The target was an HTH gntR-type domain-containing protein from Actinomycetes.

Target sequence: MRNVVLVEVDRFDPTPIYQQVAAIIREQIKSGGLQPRDRIPSESEMVRDHGVARDTARQAVAMLRDEGWVITLPQRGSFVADKENWPAED

Starting nanobody, numbered sequentially along the chain: EVQLVESGGGLVQPGGSLTLSCAASGFTVSKRVMAWYRQAPGKKRELVAFIFGDGSPDYMDSVKGRFTISRDNAKNSVYLQMNSLRAEDTAVYYCAAFLPGHPRESWGQGTLVTVSS

Co-folded model of the target and the binder:
């Protein structure tokens, strides 16, 4: 059974929505709510279940991928990367 | 300069077998998610199989039980063993590498598999 991450954004926060979405998922990874190789919510799931625009969901996933938190396999989804690939803490 | 070079494609009869190889350079296959995709004429490229760094594989439903993805770390290579081949398996097969923190996946040039009587 896979943990479902609830993505709730704050429209009054001046931080761009895609950064807020990325931060929510990043914190779930760091806290252990999402484990290595867990599938994160898809773009379609984020649009349908959490009310974010598709481009916003795409940008959030791209940010997580560029940072090293997830990998994306076209036509399969995005998955939490193995811990050895996670960015170092500040 | 990550490079992936596929080989092993060819013409084979239905029910036959073929092994595709993907030689990697510029990175270590054991630390990446490696995958095989295929593209039939006039169709979109589709995922066939992938393998995590620890050797855990997954497959599209239509190839489960017929195809096996594997890795040889000493040769820095990934393989796709294809058994019980069918006409619908005809496609150009591409090896891909997915590197965390990289904005783009790396792809090979492709190798053609033709399944025909």
């Amino acid at each position: 059974m896979r943990n479902v991450v609830l993505v709730e954004v704050d429209r009054f926060d001046p931080t761009p929505i895609y950064q807020q979405v990325a931060a929510i998922i990043r914190e779930q990874i760091k806290s252990g709510g999402l484990q290595p190789r867990d599938r994160i919510p898809s773009e379609s799931e984020m649009v349908r279940d959490h009310g974010v625009a598709r481009d916003t969901a795409r940008q959030a996933v791209a940010m997580l991928r560029d940072e090293g938190w997830v990998i994306t396999l076209p036509q399969r989804g995005s998955f939490v990367a193995d811990k050895e690939n996670w960015p170092a803490e500040d | 300069e990550v490079q992936l070079v596929e080989s092993g494609g060819g013409l084979v009869q239905p029910g036959g077998s073929l092994t595709l190889s993907c030689a990697a350079s510029g990175f270590t296959v054991s630390k990446r998610v490696m995958a095989w995709y295929r593209q039939a004429p006039g169709k979109k490229r589709e995922l066939v199989a992938f393998i995590f760094g620890d050797g855990s594989p997954d497959y599209m439903d239509s190839v489960k039980g017929r195809f096996t993805i594997s890795r040889d770390n000493a040769k820095n290579s990934v393989y796709l063993q294809m058994n019980s081949l069918r006409a619908e398996d005809t496609a150009v097969y591409y090896c891909a590498a997915f590197l965390p923190g990289h904005p783009r996946e790396s792809w090979g040039q492709g190798t053609l598999v033709t399944v025909s009587s």

All structures and changes in binding described here were computed, not measured.

## Variant 1: position 98

With asparagine in place of Phe98, in the nanobody's CDR3 loop, predicted binding was reduced. The phenylalanine had rested against Leu73 and Pro74 of the target, and without it the binder could not be placed reliably. A small polar amide was probably a poor cover for these nonpolar side chains.

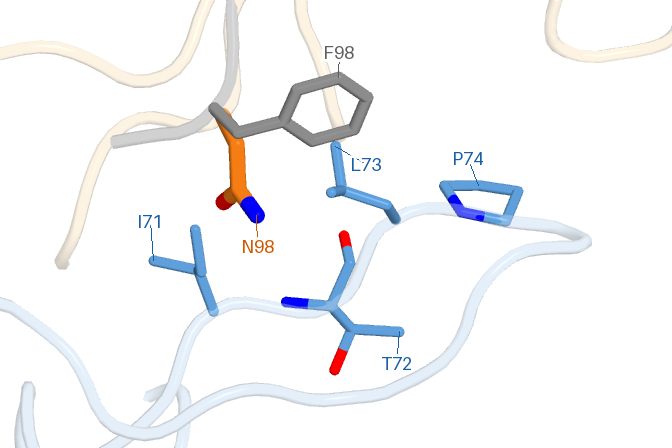
Asparagine (orange) in place of Phe98 (gray), overlaid on the parent's pose, with target residues Ile71, Thr72, Leu73 and Pro74 in blue. Only one of the repeated predictions is pictured each time, with dashes for its possible hydrogen bonds; the text follows the consensus of the predictions, so the two can differ.

## Variant 2: positions 52, 54, 100 and 105

Tryptophan in place of Phe52, serine in place of Asp54, isoleucine in place of Pro100 and proline in place of Glu105 together left predicted binding essentially unchanged. Trp52 reached the target's Ile71 and Phe79, and Pro105 settled against its Pro74. However, the salt bridge from position 54 to target Arg37 became a hydrogen bond, and position 100 exchanged target Ile71 and Ala81 for Gly68. Gains and losses may have cancelled, and no mutation was kept.

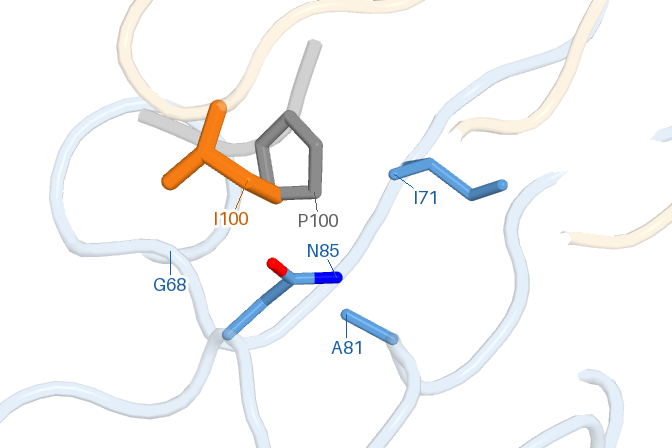
Isoleucine in place of Pro100, with target Gly68, Ile71, Ala81 and Asn85.

## Variant 3: position 52

Tryptophan in place of Phe52, now alone, ranked far higher. This CDR2 position had leaned only on the target's Arg37, whereas the larger indole ring also covered Ile71 and Phe79, plausibly burying more nonpolar surface. Elsewhere, binder Arg32 and the Pro103 backbone gained hydrogen bonds to target Asn85 and Arg65, respectively, while Ser56 lost its bond to Arg37. The other mutations in variant 2 had evidently offset this benefit as a group. This variant became the parent sequence.

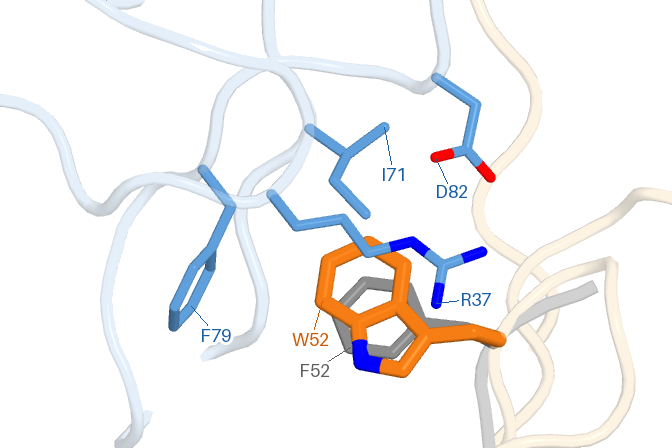
Tryptophan in place of Phe52, with target Arg37, Ile71, Phe79 and Asp82.

## Variant 4: positions 56 and 101

With asparagine in place of Ser56 and valine in place of Gly101, predicted affinity stayed about the same. Both original residues had only grazed the target. Asn56 still just brushed target Arg37, and Val101 found no lasting partner. A few contacts shifted elsewhere, but these two positions appeared peripheral, and the parent sequence was retained.

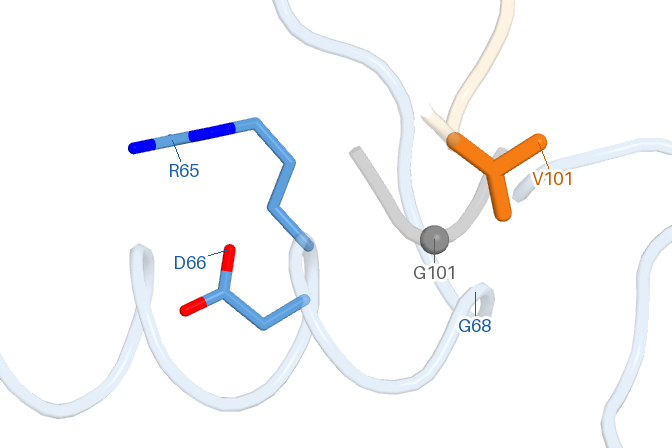
Valine in place of Gly101, with target Arg65, Asp66 and Gly68.

## Variant 5: position 50

Arginine in place of Phe50 made a far poorer predicted binder. The CDR2 ring had lain against the target's Leu73 and Arg76, and the variant had no dependable modelled arrangement. Arginine likely both removed a flat nonpolar surface and brought a positive charge close to that of Arg76.

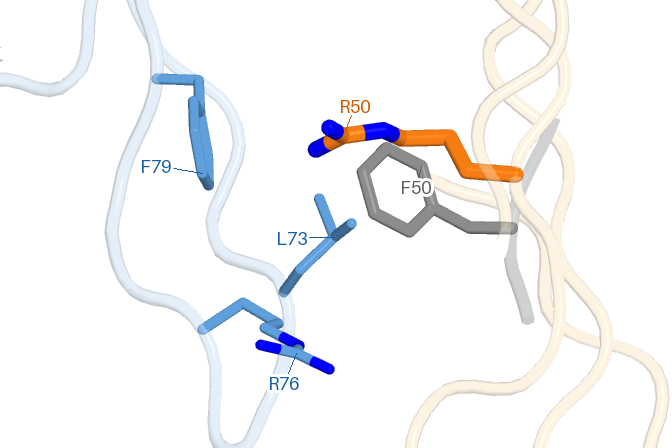
Arginine in place of Phe50, with target Leu73, Arg76 and Phe79.

## Variant 6: positions 52, 56, 100 and 102

This variant carried phenylalanine in place of Trp52, alanine in place of Ser56, asparagine in place of Pro100 and glycine in place of His102. It ranked far lower, and its position on the target was uncertain. Giving up the indole was a likely cost. Removing a proline and adding a glycine may also have loosened CDR3, though the effects could not be separated.

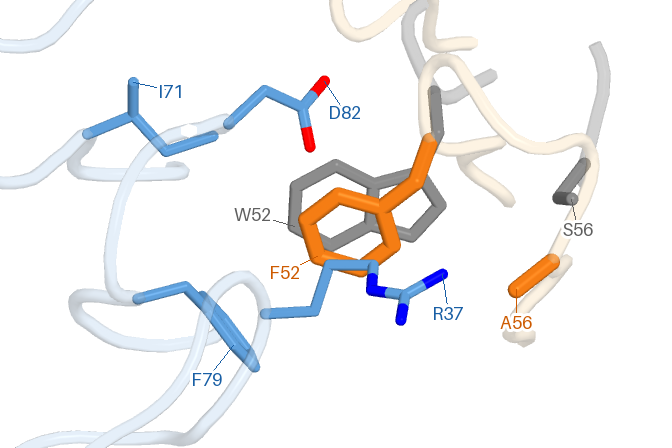
Phenylalanine in place of Trp52 and alanine in place of Ser56, with target Arg37, Ile71, Phe79 and Asp82.

## Variant 7: positions 52 and 102

Phenylalanine in place of Trp52, paired with lysine in place of His102, sharply reduced predicted binding. No trustworthy complex emerged. His102 had only skimmed target Arg65 and Asp66, while Trp52 had spanned Arg37, Ile71 and Phe79. Undoing the large gain of variant 3 could account for the drop, so this result said little about lysine itself.

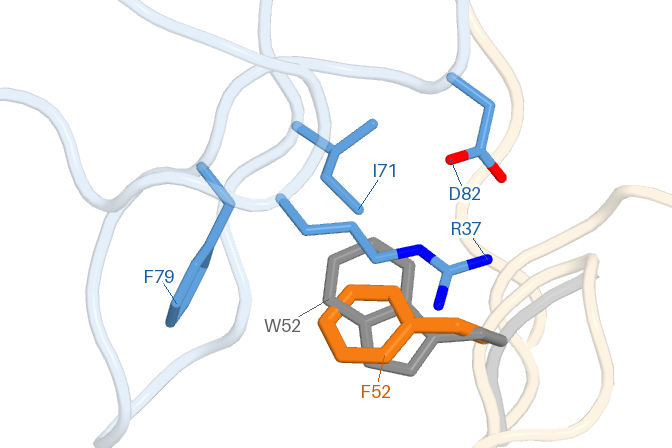
Phenylalanine in place of Trp52, with target Arg37, Ile71, Phe79 and Asp82.

## Variant 8: positions 50 and 100

With valine in place of Phe50 and glutamine in place of Pro100, predicted affinity was lower. Gln100 formed a hydrogen bond to the backbone of target Asn85, but Val50 held neither Leu73 nor Arg76, and the binder's Val33 also lost Leu73. Although nonpolar, valine was probably too short to fill the space left by the ring.

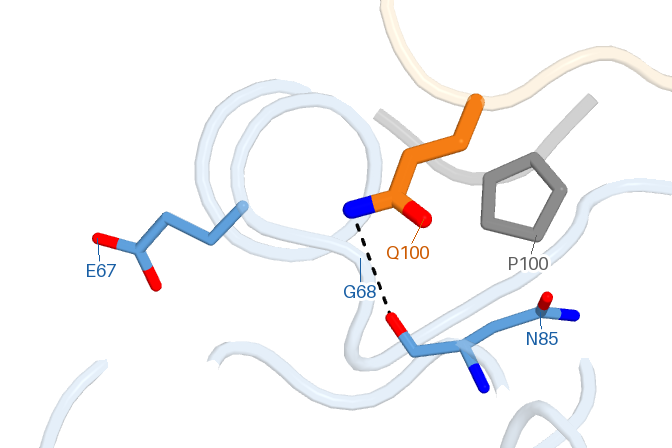
Glutamine in place of Pro100, with target Glu67, Gly68 and Asn85.

## Variant 9: position 54

Serine in place of Asp54 ranked lower than the parent sequence. The CDR2 aspartate had formed a salt bridge with target Arg37, to which serine offered only a neutral hydrogen bond. Some CDR3 contacts with the target's Arg65, Thr72 and Pro74 also disappeared. This single mutation suggested that the negative charge mattered beyond the ability to accept a hydrogen bond.

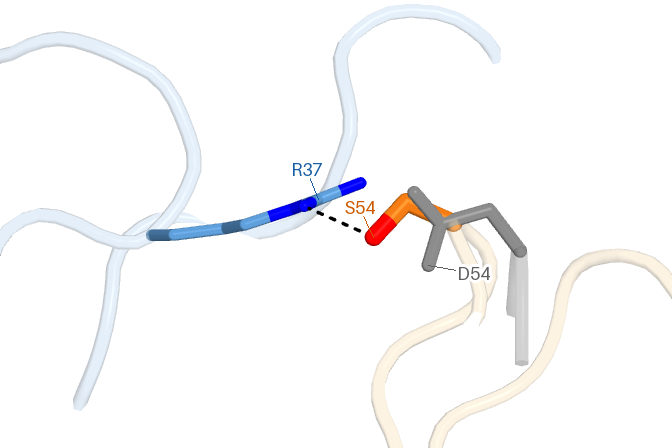
Serine in place of Asp54, with target Arg37.

## Variant 10: positions 54 and 105

Lysine in place of Asp54 and lysine in place of Glu105 gave a much poorer predicted binder. The aspartate had paired with target Arg37 and the glutamate had rested on Pro74, but the variant could not be positioned with confidence. Repulsion between Lys54 and Arg37 was a reasonable explanation, although neither charge reversal was tested alone.

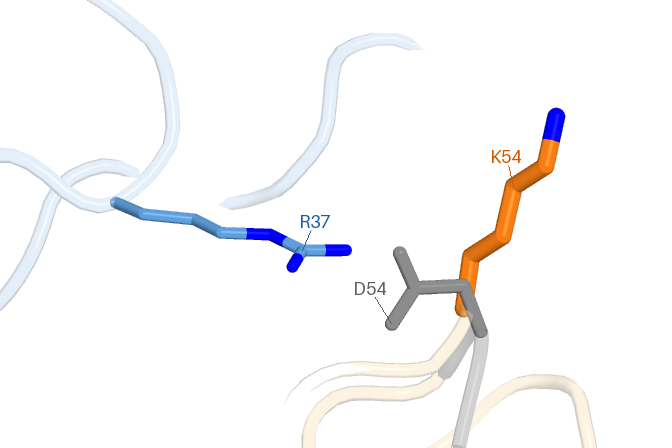
Lysine in place of Asp54, with target Arg37.

## Variant 11: position 98

Tyrosine in place of Phe98 reduced predicted binding. Phenylalanine had touched target Thr72, Leu73 and Pro74, of which tyrosine kept only Leu73. The binder's framework residue Tyr37 also lost its hydrogen bond to the Pro74 backbone, while its Val33 and Phe50 parted from Leu73 and Arg76, respectively. One added hydroxyl, perhaps hard to accommodate in this nonpolar patch, seemed enough to disturb the neighbours.

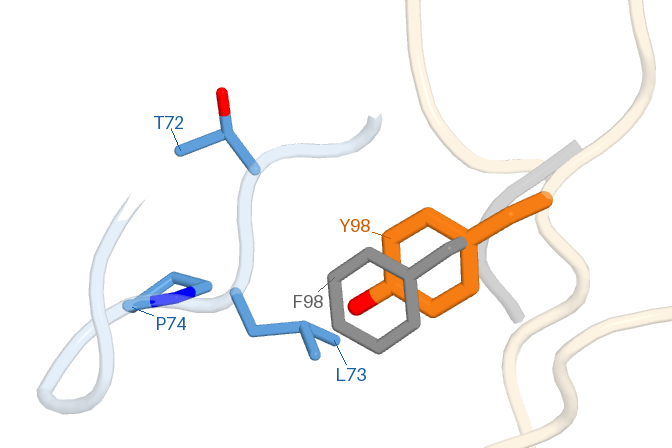
Tyrosine in place of Phe98, with target Thr72, Leu73 and Pro74.

## Variant 12: positions 52, 54, 98 and 100

Phenylalanine in place of Trp52, serine in place of Asp54, and isoleucine in place of both Phe98 and Pro100 led to far lower predicted affinity. The modelled complex was too uncertain to show new contacts. Phe52 and Ser54 had each been the poorer choice in single comparisons, so neither isoleucine could be judged from this result.

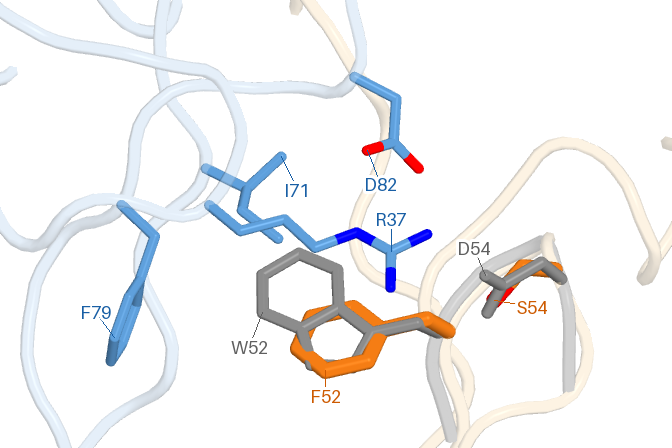
Phenylalanine in place of Trp52 and serine in place of Asp54, overlaid on the parent's pose, with target Arg37, Ile71, Phe79 and Asp82.

## Variant 13: positions 52 and 98

With glutamine in place of Trp52 and tryptophan in place of Phe98, the design ranked far lower. It found no convincing placement on the target. Glutamine lacked the broad ring that had covered target Ile71 and Phe79, and tryptophan may have been too bulky beside Leu73 and Pro74. Either or both could have been responsible.

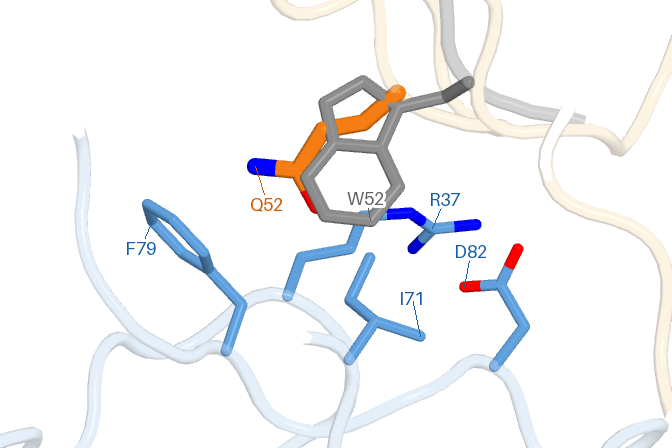
Glutamine in place of Trp52, with target Arg37, Ile71, Phe79 and Asp82.

## Variant 14: positions 32, 52, 54 and 105

The mutations were histidine in place of Arg32, phenylalanine in place of Trp52, serine in place of Asp54 and proline in place of Glu105. Predicted binding was reduced. His32, in CDR1, lost the hydrogen bond to target Asn85, Phe52 missed Ile71, and Ser54 contacted Arg37 without a salt bridge. Pro105 maintained contact with target Pro74, and the binder's Gly53 backbone gained a hydrogen bond to Asp82, apparently too little to compensate.

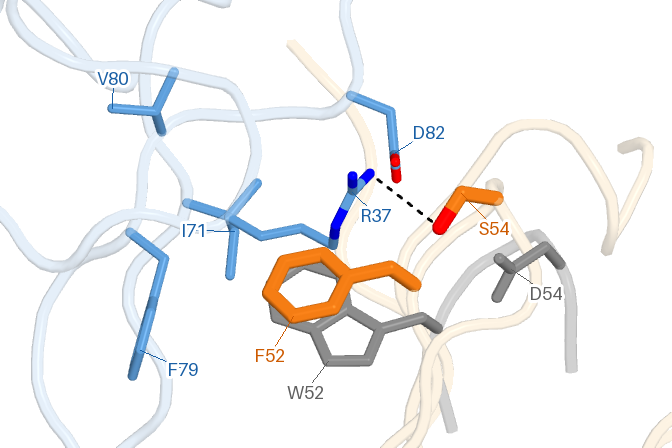
Phenylalanine in place of Trp52 and serine in place of Asp54, with target Arg37, Ile71, Phe79, Val80 and Asp82.

## Variant 15: positions 50, 54, 98 and 101

Leucine in place of Phe50, phenylalanine in place of Asp54, proline in place of Phe98 and serine in place of Gly101 produced a far poorer predicted binder. Its orientation on the target was unresolved. Both rings that had met target Leu73 were gone, along with the charge that had paired with Arg37, so several supports were probably weakened at once.

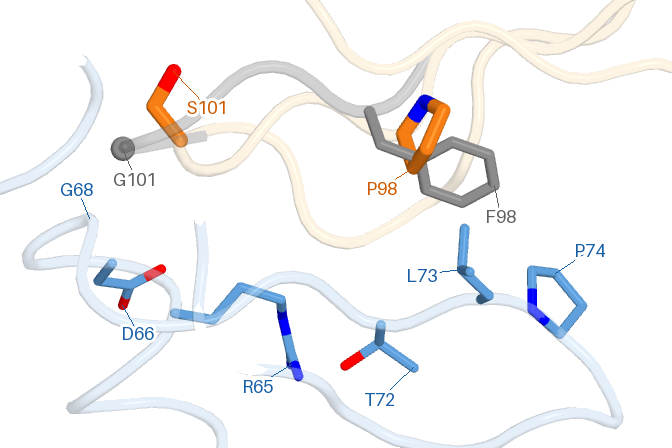
Proline in place of Phe98 and serine in place of Gly101, with target Arg65, Asp66, Gly68, Thr72, Leu73 and Pro74.

## Variant 16: positions 29, 56, 102 and 103

Phenylalanine in place of Val29, alanine in place of Ser56, lysine in place of His102 and alanine in place of Pro103 improved predicted binding. The contacts did not explain why. Position 29 remained away from the interface, Ala56 and Lys102 only brushed target Arg37 and Asp66, respectively, and position 103 lost its backbone hydrogen bond to Arg65. Lysine may have been weakly attracted to Asp66, but no mutation could be credited individually. All four passed into the parent sequence.

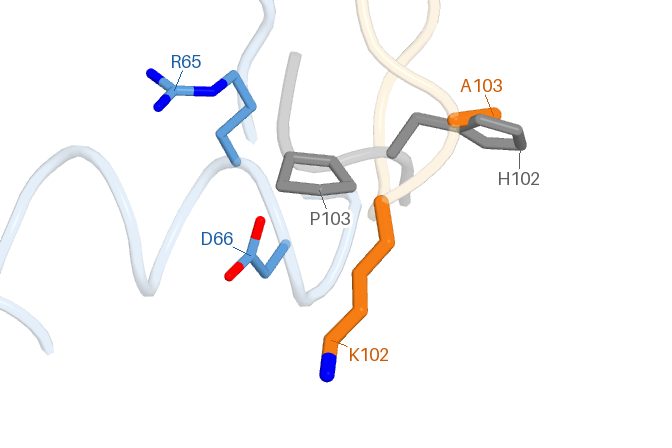
Lysine in place of His102 and alanine in place of Pro103, with target Arg65 and Asp66.

## Variant 17: positions 98 and 105

With isoleucine in place of Phe98 and proline in place of Glu105, predicted affinity was higher. Ile98 kept target Leu73 and exchanged Pro74 for Ile71, while Pro105 nestled against Pro74, which the glutamate had scarcely reached in this parent. The pair may have covered the nonpolar stretch more fully, outweighing a lost backbone hydrogen bond between binder Gly101 and target Arg65. Neither was tested alone, and both were carried forward.

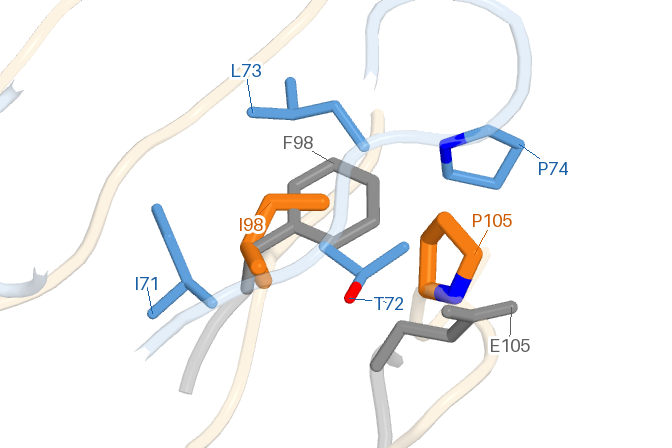
Isoleucine in place of Phe98 and proline in place of Glu105, with target Ile71, Thr72, Leu73 and Pro74.

## Variant 18: position 50

Glutamine in place of Phe50 greatly reduced predicted binding. It still touched target Leu73 and formed a hydrogen bond to Arg76, and binder Trp52 gained contact with Asp82, so the contacts alone hardly explained so large a drop. Presumably a flexible amide could not match an aromatic face lying against leucine and arginine. The parent sequence kept Phe50.

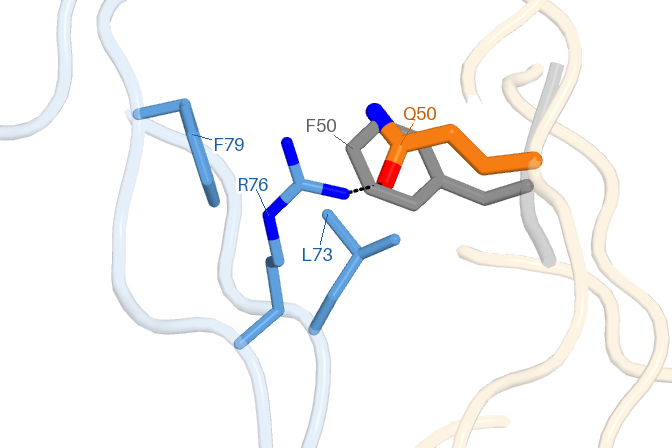
Glutamine in place of Phe50, with target Leu73, Arg76 and Phe79.

## The resulting design

Variant 17 was the best overall, ranking far higher than the starting nanobody, with a confidently predicted interface. Its accumulated mutations gave it Phe29, Trp52, Ala56, Ile98, Lys102, Ala103 and Pro105.

Final sequence: EVQLVESGGGLVQPGGSLTLSCAASGFTFSKRVMAWYRQAPGKKRELVAFIWGDGAPDYMDSVKGRFTISRDNAKNSVYLQMNSLRAEDTAVYYCAAILPGKARPSWGQGTLVTVSS

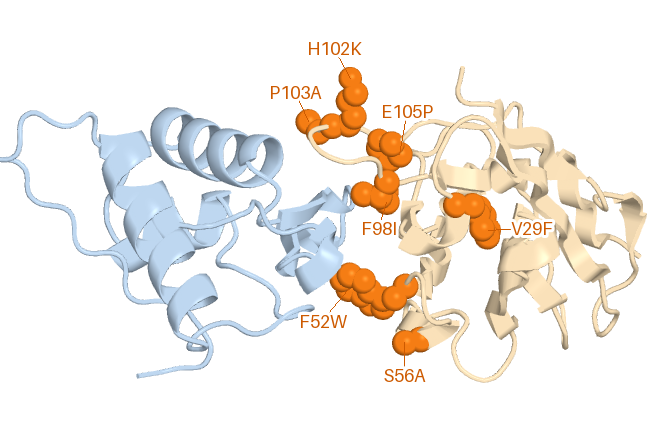
The whole final complex, with the target in pale blue, the binder in pale orange and side chains that differ from the start as orange spheres.

## What the predictions favored

The clearest preferences lay in the binder's CDR2: phenylalanine at 50 against target Leu73 and Arg76, tryptophan at 52 across Arg37, Ile71 and Phe79, and a negatively charged aspartate at 54 beside Arg37. In CDR3, the predictions favored nonpolar cover for the target's Ile71, Leu73 and Pro74, best supplied by Ile98 and Pro105 together. Binder positions 56 and 101 to 103 appeared more tolerant of change.

Other binder residues supported the final interface but were never varied alone. Val33 met target Ile71 and Leu73, Leu47 rested on Arg76, and Asp58 formed a salt bridge with that same arginine. Arg32, Tyr37 and the Arg45 backbone made hydrogen bonds to target Asn85, Pro74 and Gln75, respectively.

The predictions disfavored short, polar or positive side chains at binder position 50, smaller ones at 52, loss or reversal of the charge at 54, and polar groups or larger rings at 98. A hydrogen bond was a poor trade for either aromatic packing or a salt bridge at this site.